Scientist: A tryptophan sits among arginines on a helical face of our target, a tetratricopeptide repeat protein from Deinococcus.

The target sequence: MKPSLSAAADALHTAEQAWAAGKPQRARPQLEQALDLLTRLRPSQDRDALLARTHLGLHQLSEQAGQQGRSERHLRWGVSYARTAGDGAVRTYAQEMWNRWQSHSRQ

The starting minibinder: QKLTEEELEEVLKKVKELAKKYGGTPIEAEFELNENWLVMFRLPDEEDGNRYYDVHFLNKKTKEWSGIYVRLR

Predicted complex (target, then binder):
């Protein structure tokens, strides 16, 4: 499939629906597909917003699955892309997740 | 806290070396520059005719972010 923002957004939306339905095993392949599509696109604020959301979703899935290394790595990438996303809501959400993670880590 | 000029030069050298190694395949990659800095970067797909490095820095001790966009053109 040729990568596009819309194809990636569709995969991300599907993953979010699966997550809301309590089906993380169905959500993960869609998040991984979104990530693959997005990393092949040239830089843009819209791409980075979707990358941030995708990585934050993978962070949550990895954390739920007890995959601490993967969870931290996805959180780092999610926060990083949120800084370049140009979307204030995405940036605020990513910062909140980072702050919560930092407060637990610093104990 | 900011990278020094020497640290930034080392980062750019290493990013260019890894970009050559991967031959334009899109990747998300990380390496530790030193005890203070983790460097995270992404290569774009070469199909668009331009190569851009998204380069971001995490201070491993303070957990604060710093970063630059690096464009090859």
């Amino acid at each position: 499939m040729k990568p596009s923002l819309s194809a990636a957004a569709d995969a991300l939306h599907t993953a979010e629906q699966a997550w809301a339905a309590g089906k993380p095993q169905r959500a993960r392949p869609q998040l991984e597909q979104a990530l693959d599509l997005l990393t092949r696109l040239r830089p843009s604020q819209d791409r980075d917003a979707l990358l941030a959301r995708t990585h934050l979703g993978l962070h949550q899935l990895s954390e739920q699955a007890g995959q601490q290394g993967r969870s931290e790595r996805h959180l780092r990438w999610g926060v990083s892309y949120a800084r370049t996303a140009g979307d204030g809501a995405v940036r605020t959400y990513a910062q909140e997740m980072w702050n919560r993670w930092q407060s637990h880590s610093r104990q | 806290q900011k990278l020094t000029e020497e640290e930034l030069e080392e980062v750019l050298k290493k990013v260019k070396e890894l970009a050559k190694k991967y031959g334009g395949t899109p990747i998300e990659a990380e390496f530790e520059l030193n005890e203070n800095w983790l460097v995270m970067f992404r290569l774009p797909d070469e199909e668009d005719g331009n190569r851009y490095y998204d380069v971001h820095f995490l201070n491993k001790k303070t957990k604060e972010w710093s970063g630059i966009y690096v464009r090859l053109r």

How do they meet?

Colleague: The binder lays its strands across the helix carrying that tryptophan, the target's Trp77. All structures and binding changes here are computed, not measured. Each step mutates the incumbent, the best binder so far.

Scientist: What does L58W+W65R do?

Colleague: It ranks lower, and the model finds no reliable placement for it. In the incumbent's strands, Leu58 touches target Arg76 and Trp98, while Trp65 covers those plus Val79, Ser80 and Arg83. Extra bulk may crowd that patch, and a positive charge may be unwelcome between arginines.

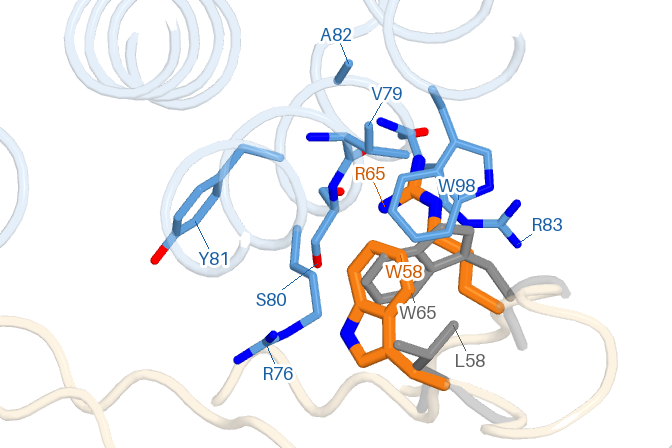
W65R and L58W laid onto the earlier pose near target Arg76, Arg83 and Trp98, with old side chains gray, new ones orange and target residues blue. Each close-up shows one of several predicted models, with close polar atoms joined by dashes; only those that persist from model to model count as bonds in the text.

Scientist: And E30W+F41M+D54Y?

Colleague: That is predicted to bind worse, again without a trustworthy pose. It removes the salt bridges from binder Glu30 to target Arg76 and from binder Asp54 to target Arg47, along with Glu30's hydrogen bond to the tryptophan. Binder Phe41 only grazes the target. The effects cannot be separated.

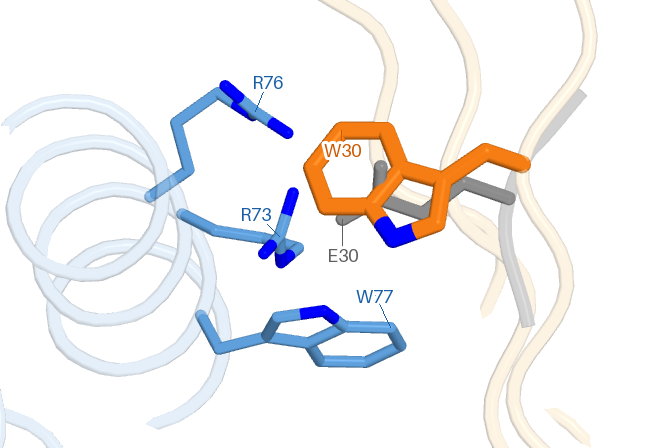
E30W laid onto the earlier pose beside target Arg73, Arg76 and Trp77.

Scientist: How about D54H+W65F?

Colleague: It comes out far ahead in the prediction and becomes the incumbent. Binder His54 gives up the Arg47 bridge but also ends a like-charge encounter with target Asp48, which now pairs with binder Arg42. The smaller ring of binder Phe65 still meets target Val79, Arg83 and Trp98, and a backbone hydrogen bond to Arg83 appears. Binder Glu28 also bridges to target Arg73. Better charge pairing plausibly helps, though neither mutation is isolated.

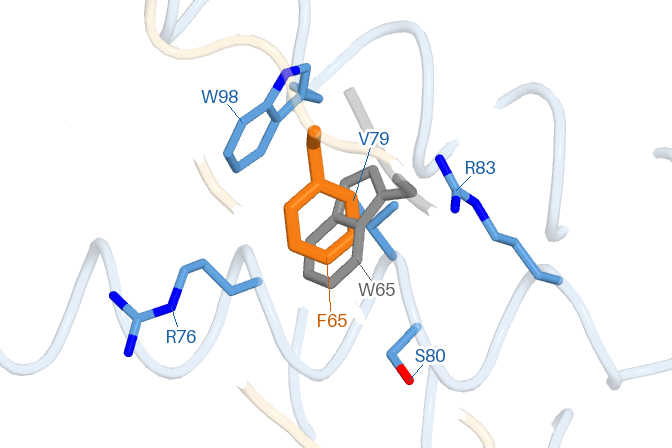
W65F among target Val79, Arg83 and Trp98.

Scientist: What happens with E30N+F65I?

Colleague: It ranks far lower, with no dependable pose. Asparagine cannot reproduce Glu30's salt bridges to target Arg73 and Arg76. Isoleucine is hydrophobic but branched, and may fit the patch at target Trp98 less well than a flat ring.

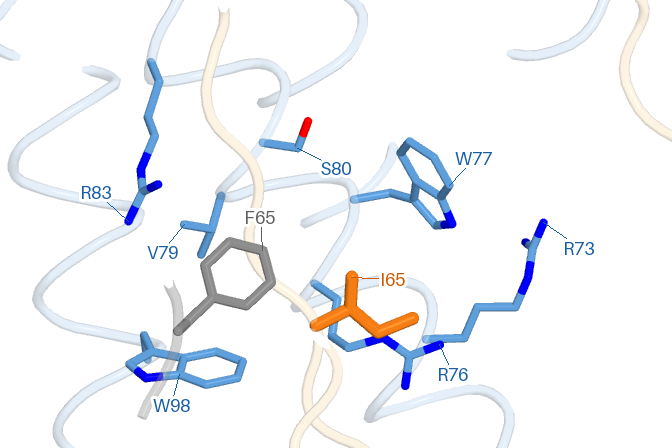
F65I laid onto the earlier pose near target Val79, Arg83 and Trp98.

Scientist: And E30R+L38Q+R42F?

Colleague: It underperforms badly in silico, and the binder docks differently. Its new Arg30 takes over the contacts its Arg42 had, with target Asp48, Trp77, Ser80, Tyr81 and Thr84. Binder Phe42 lands against target Arg76, while binder Gln38 leaves that residue to hydrogen-bond with target Tyr81. This suggests the site around Asp48 attracts an arginine even at the cost of the original alignment.

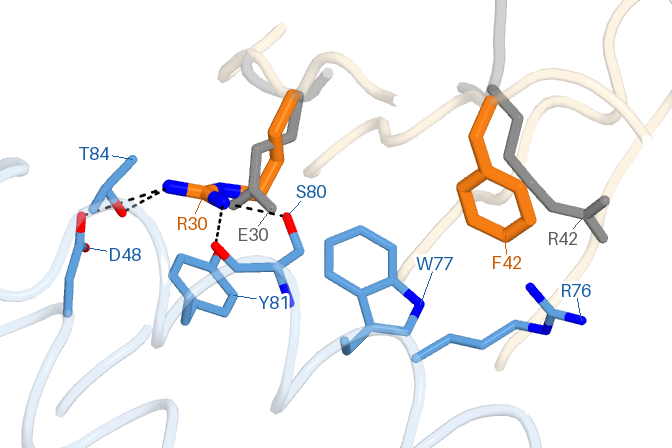
E30R and R42F, with the old binder laid onto the new pose, near target Asp48, Arg76 and Trp77.

Scientist: What about E28I+F41M+D45L?

Colleague: It is inferior by the score. Binder Glu28, in a loop, hydrogen-bonds to target His55 and Tyr81 and bridges to target Arg73; isoleucine keeps only contact with Trp77. Binder Met41 stays marginal, and Leu45 settles against the target's Pro43 loop. That added contact apparently cannot repay the lost polar bonds.

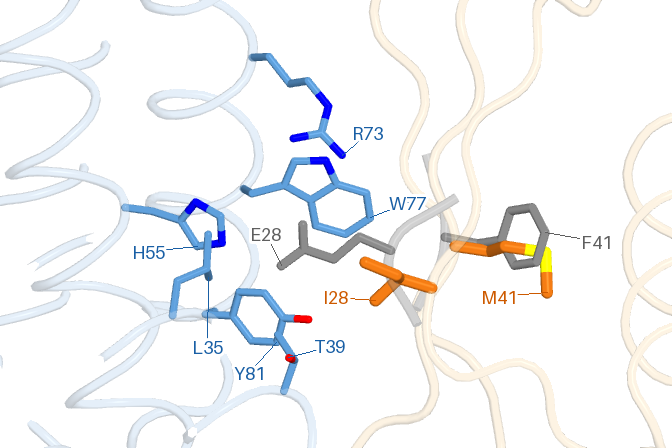
E28I and F41M near target His55, Trp77 and Tyr81.

Scientist: Where does E28G+E30G+M40D land?

Colleague: Behind in the prediction, and in another pose. Both binder glutamates lose their side chains, leaving Gly28 to bond through its backbone to target Arg47 and Asp48. Binder Met40 lies over target Arg76 and Trp77, whereas Asp40 pairs with target Arg47. Removing so many anchors probably lets the binder slide.

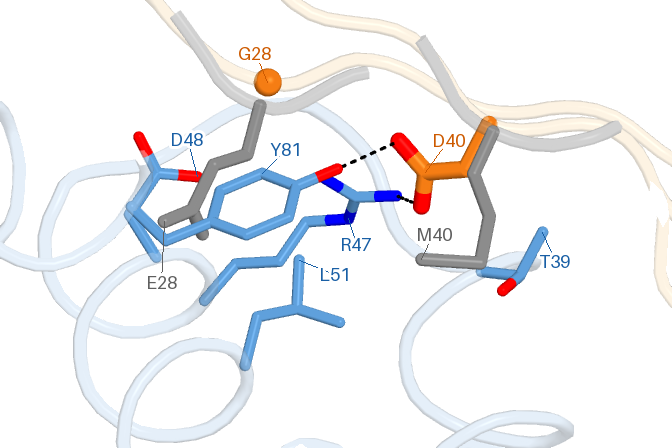
E28G and M40D, with the old binder laid onto the new pose, near target Arg47, Asp48 and Tyr81.

Scientist: And V11A+D45E+H56N?

Colleague: It is predicted to bind much better and takes over as incumbent. Binder Asn56 keeps histidine's hydrogen bond to target Ser80 with less bulk, and binder Phe65 now touches that serine too. The longer Glu45 rests against target Pro43, while Ala11, in the binder's helix, makes no lasting target contact. Glu28's bridge to target Arg73 disappears. These modest shifts do not fully explain the gain.

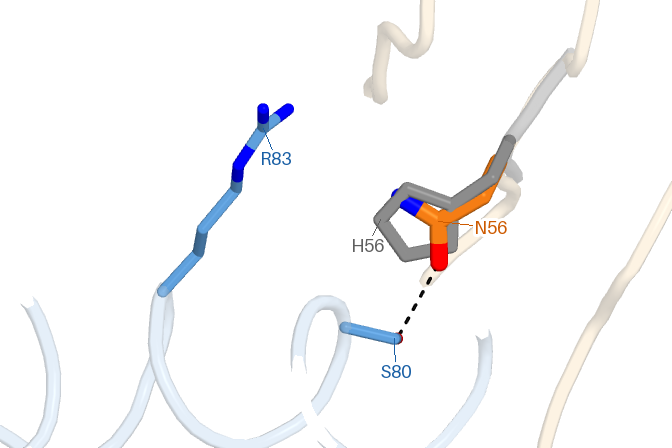
H56N beside target Ser80 and Arg83.

Scientist: What does P44A+Y69W+R73Q give?

Colleague: It ranks higher, so it is carried forward. Binder Trp69 reaches target Thr84, where tyrosine had no stable contact. Binder Ala44 skims target Pro43 and Asp48, and binder Leu43 now leans on that proline. The binder's Gln73 stays clear. A larger ring and a strand freed of proline may both extend the interface.

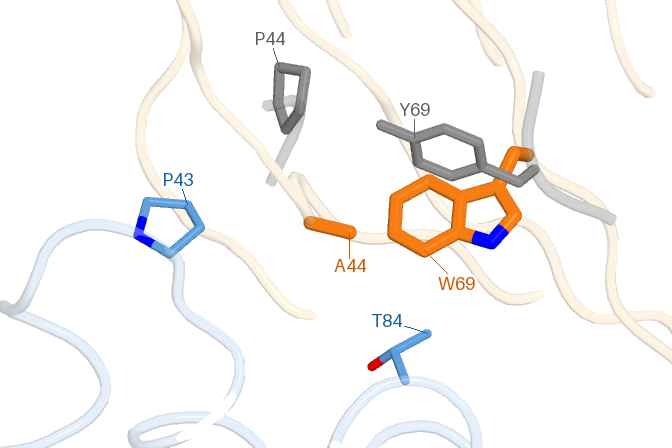
P44A and Y69W, with the old binder laid onto the new pose, near target Pro43 and Thr84.

Scientist: How does A29G+R42I+G67R fare?

Colleague: It is far inferior by the score. Binder Ile42 still touches target Trp77, Ser80 and Tyr81, but loses arginine's salt bridge to Asp48 and hydrogen bonds to Ser80 and Thr84. Binder Arg67 brushes target Arg83, and position 29 remains peripheral. Hydrogen bonds from binder Glu28, Glu30 and Asn56 vanish too, suggesting a wider loosening.

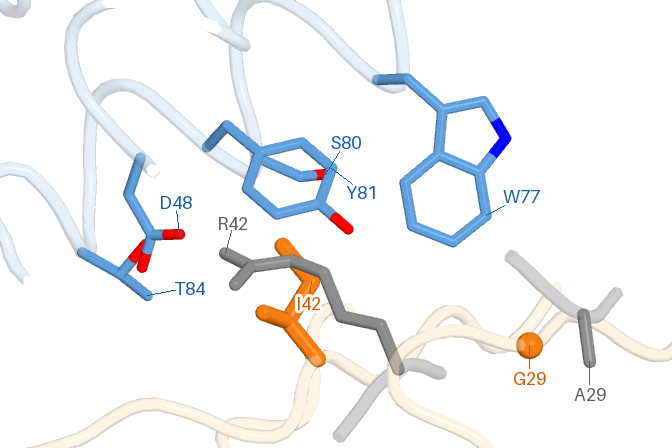
R42I and A29G near target Asp48, Trp77 and Ser80.

Scientist: And F41Y+R42I?

Colleague: It comes out far behind in the prediction. Binder Tyr41, like phenylalanine, hardly meets target Trp77, while Ile42 again offers only nonpolar contact. The arginine's missing polar network is the likelier cause.

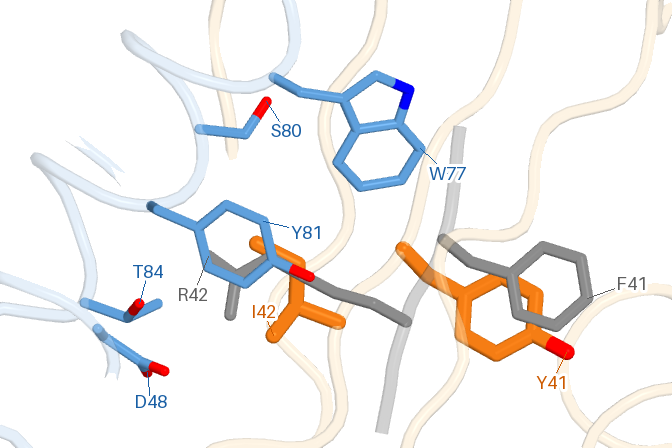
R42I and F41Y near target Asp48, Trp77 and Tyr81.

Scientist: What about L38F+G67R?

Colleague: That ranks much lower. Binder Phe38 lies against target Arg76, as leucine does. Binder Gly67 has no stable target contact, but arginine there presses against target Arg83, so repulsion is a reasonable suspect.

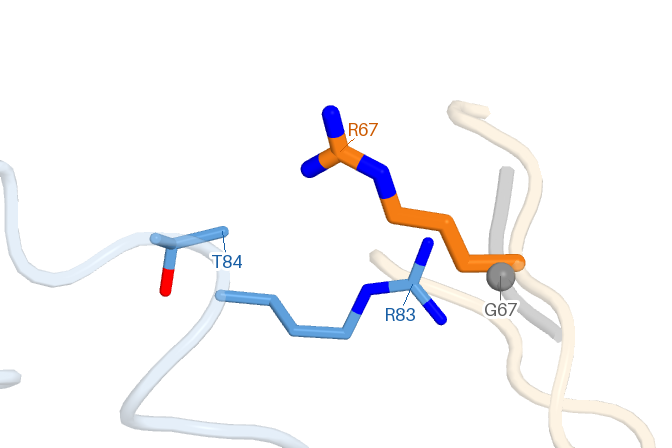
G67R beside target Arg83 and Thr84.

Scientist: And L38F+M40D+G67R?

Colleague: It also underperforms the incumbent heavily in silico. Binder Asp40 forms a salt bridge with target Arg76, but the Arg67 repulsion persists, and binder Glu30 and Phe65 lose their hydrogen bonds to target Trp77 and Arg83. A new salt bridge need not rescue an interface.

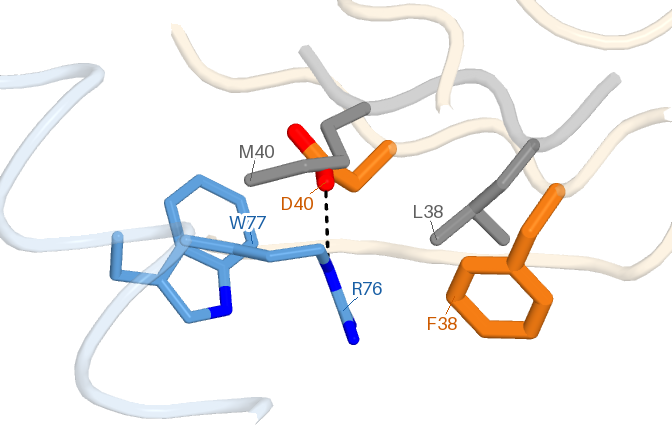
M40D and L38F beside target Arg76 and Trp77.

Scientist: What comes of R42I+G67R?

Colleague: It is predicted to bind far worse. Binder Arg67 does hydrogen-bond to the backbone of target Arg83, yet Ile42 cannot pair with target Asp48, and binder Trp69 leaves target Thr84. The new bond seems a poor trade.

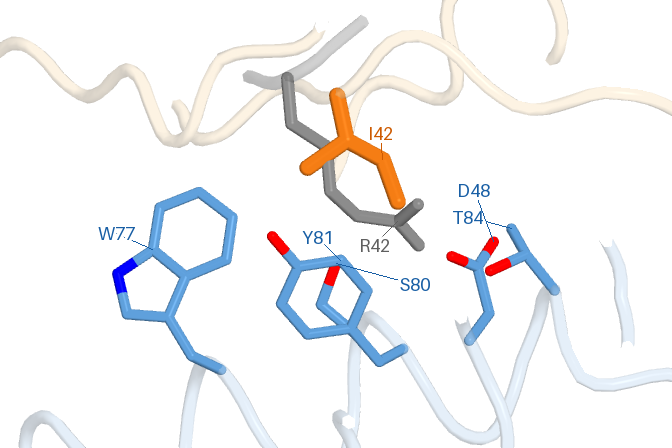
R42I near target Asp48, Trp77 and Thr84.

Scientist: And L12V+G67R?

Colleague: It ranks far lower. Position 12, in the binder's helix, has no lasting target contact either way. Arg67 only grazes target Arg83, but binder Phe65 loses its backbone bond there and its contact with target Arg76. Arginine may disturb this neighborhood, although valine could affect the binder's own fold.

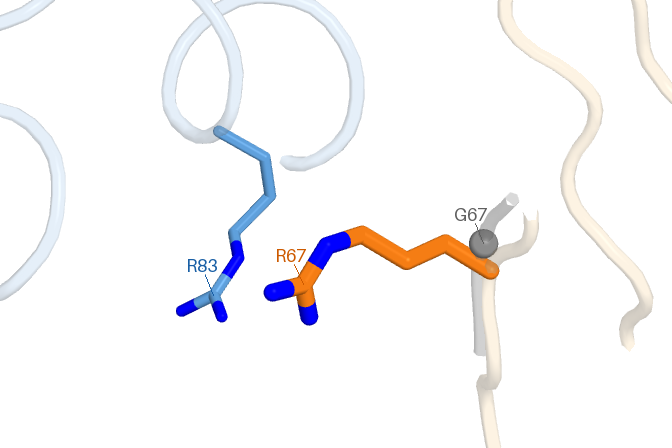
G67R beside target Arg83.

Scientist: How about A29Y+E30Y?

Colleague: It falls well behind in the prediction. Binder Tyr29 scarcely reaches target Trp77. Tyr30 rests against target Arg73, surrendering glutamate's bridge to Arg76 and hydrogen bond to Trp77. A ring seems no substitute for that carboxylate.

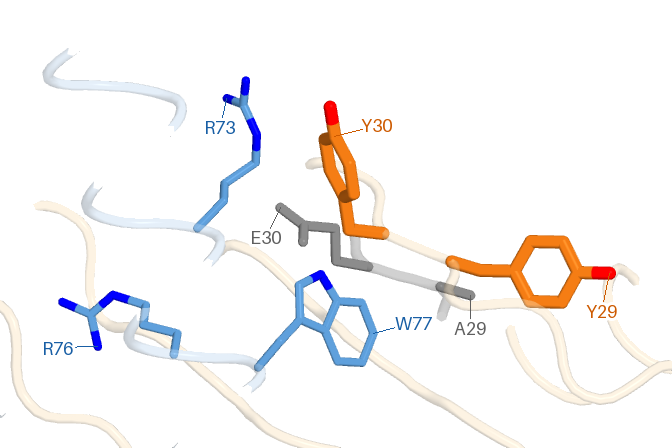
E30Y and A29Y near target Arg73, Arg76 and Trp77.

Scientist: And E45Y+F65D?

Colleague: It is markedly inferior by the score. Binder Tyr45 touches target Pro43 only lightly, like the incumbent's glutamate. Binder Asp65 bridges to target Arg83 and still meets Trp98, but abandons Arg76, Val79 and Ser80. Despite its arginines, this patch appears to prefer broad nonpolar cover.

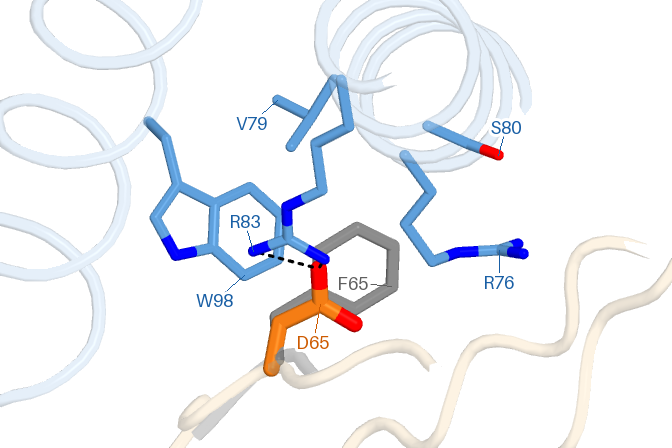
F65D among target Val79, Arg83 and Trp98.

Scientist: What does R42I+G67R+L72V do?

Colleague: Its predicted binding is much worse. Binder Ile42 retains only target Trp77, Arg67 skims target Arg83, and Val72, in a loop, stays off the interface. Binder Phe65's backbone bond and Trp69's contact with target Thr84 also go. Losing the Arg42 network again probably contributes.

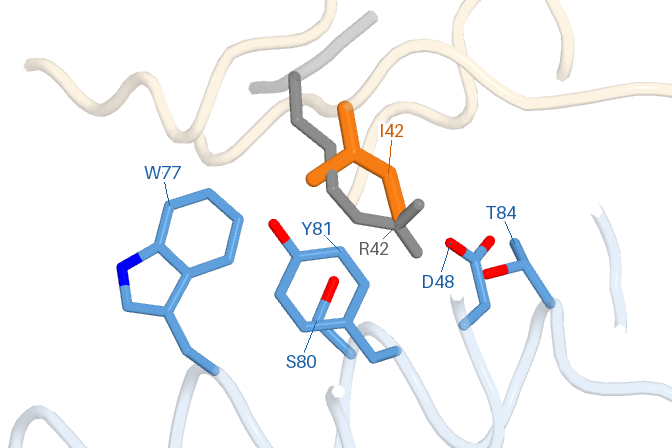
R42I near target Asp48, Trp77 and Tyr81.

Scientist: And E30M+L38Y?

Colleague: It underperforms by a wide margin in silico. Binder Glu30 and Leu38 both engage target Arg76, whereas neither replacement holds any stable target contact. Methionine lacks the charge, and tyrosine may fit poorly.

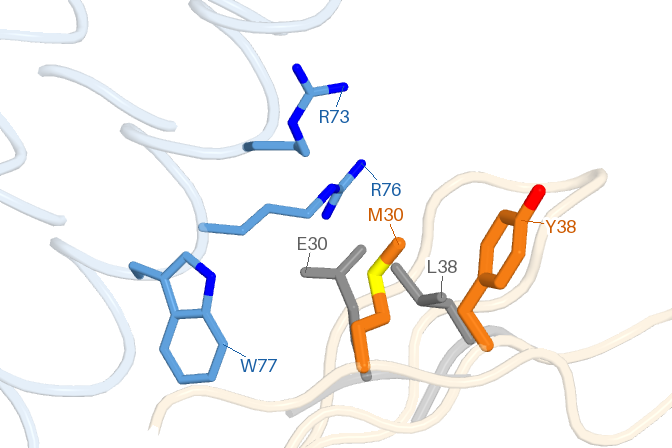
E30M and L38Y near target Arg73, Arg76 and Trp77.

Scientist: Which design ranks highest overall?

Colleague: The one carrying V11A+P44A+D45E+D54H+H56N+W65F+Y69W+R73Q. It is predicted to bind far better than the start, with a confidently modelled interface.

Its sequence: QKLTEEELEEALKKVKELAKKYGGTPIEAEFELNENWLVMFRLAEEEDGNRYYHVNFLNKKTKEFSGIWVRLQ

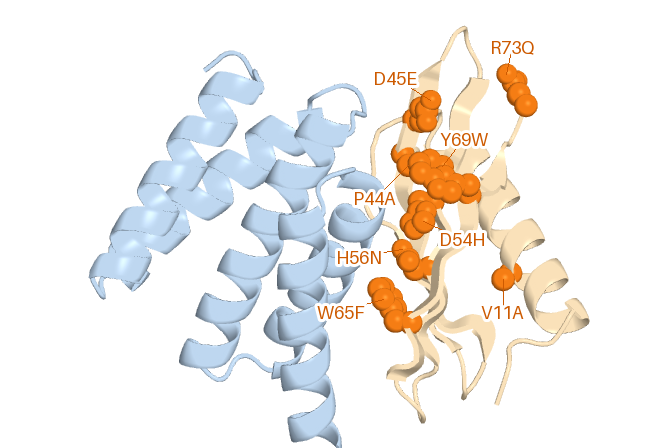
The final complex, with the target pale blue, the binder pale orange and side chains that differ from the start as orange spheres.

Scientist: So what does this target want from a binder?

Colleague: The predictions favor precise polar partners around its Trp77. These are the binder's Glu28 for target His55 and Tyr81, Glu30 for target Arg76 and Trp77, and Arg42 for target Asp48, Ser80 and Thr84. They favor nonpolar cover from binder Leu38 and Met40 over target Arg76, and from binder Leu58 and an aromatic Phe65 at target Trp98. Binder Asn56 supplies a compact hydrogen-bonding partner for target Ser80, while binder His54 and Trp69 meet target Thr84.

They disfavor replacing those glutamates or Arg42, putting a charge at binder position 65, and placing arginine at position 67 beside target Arg83. Since every mutation comes with others, these preferences are inferences, firmest where the same pattern recurs.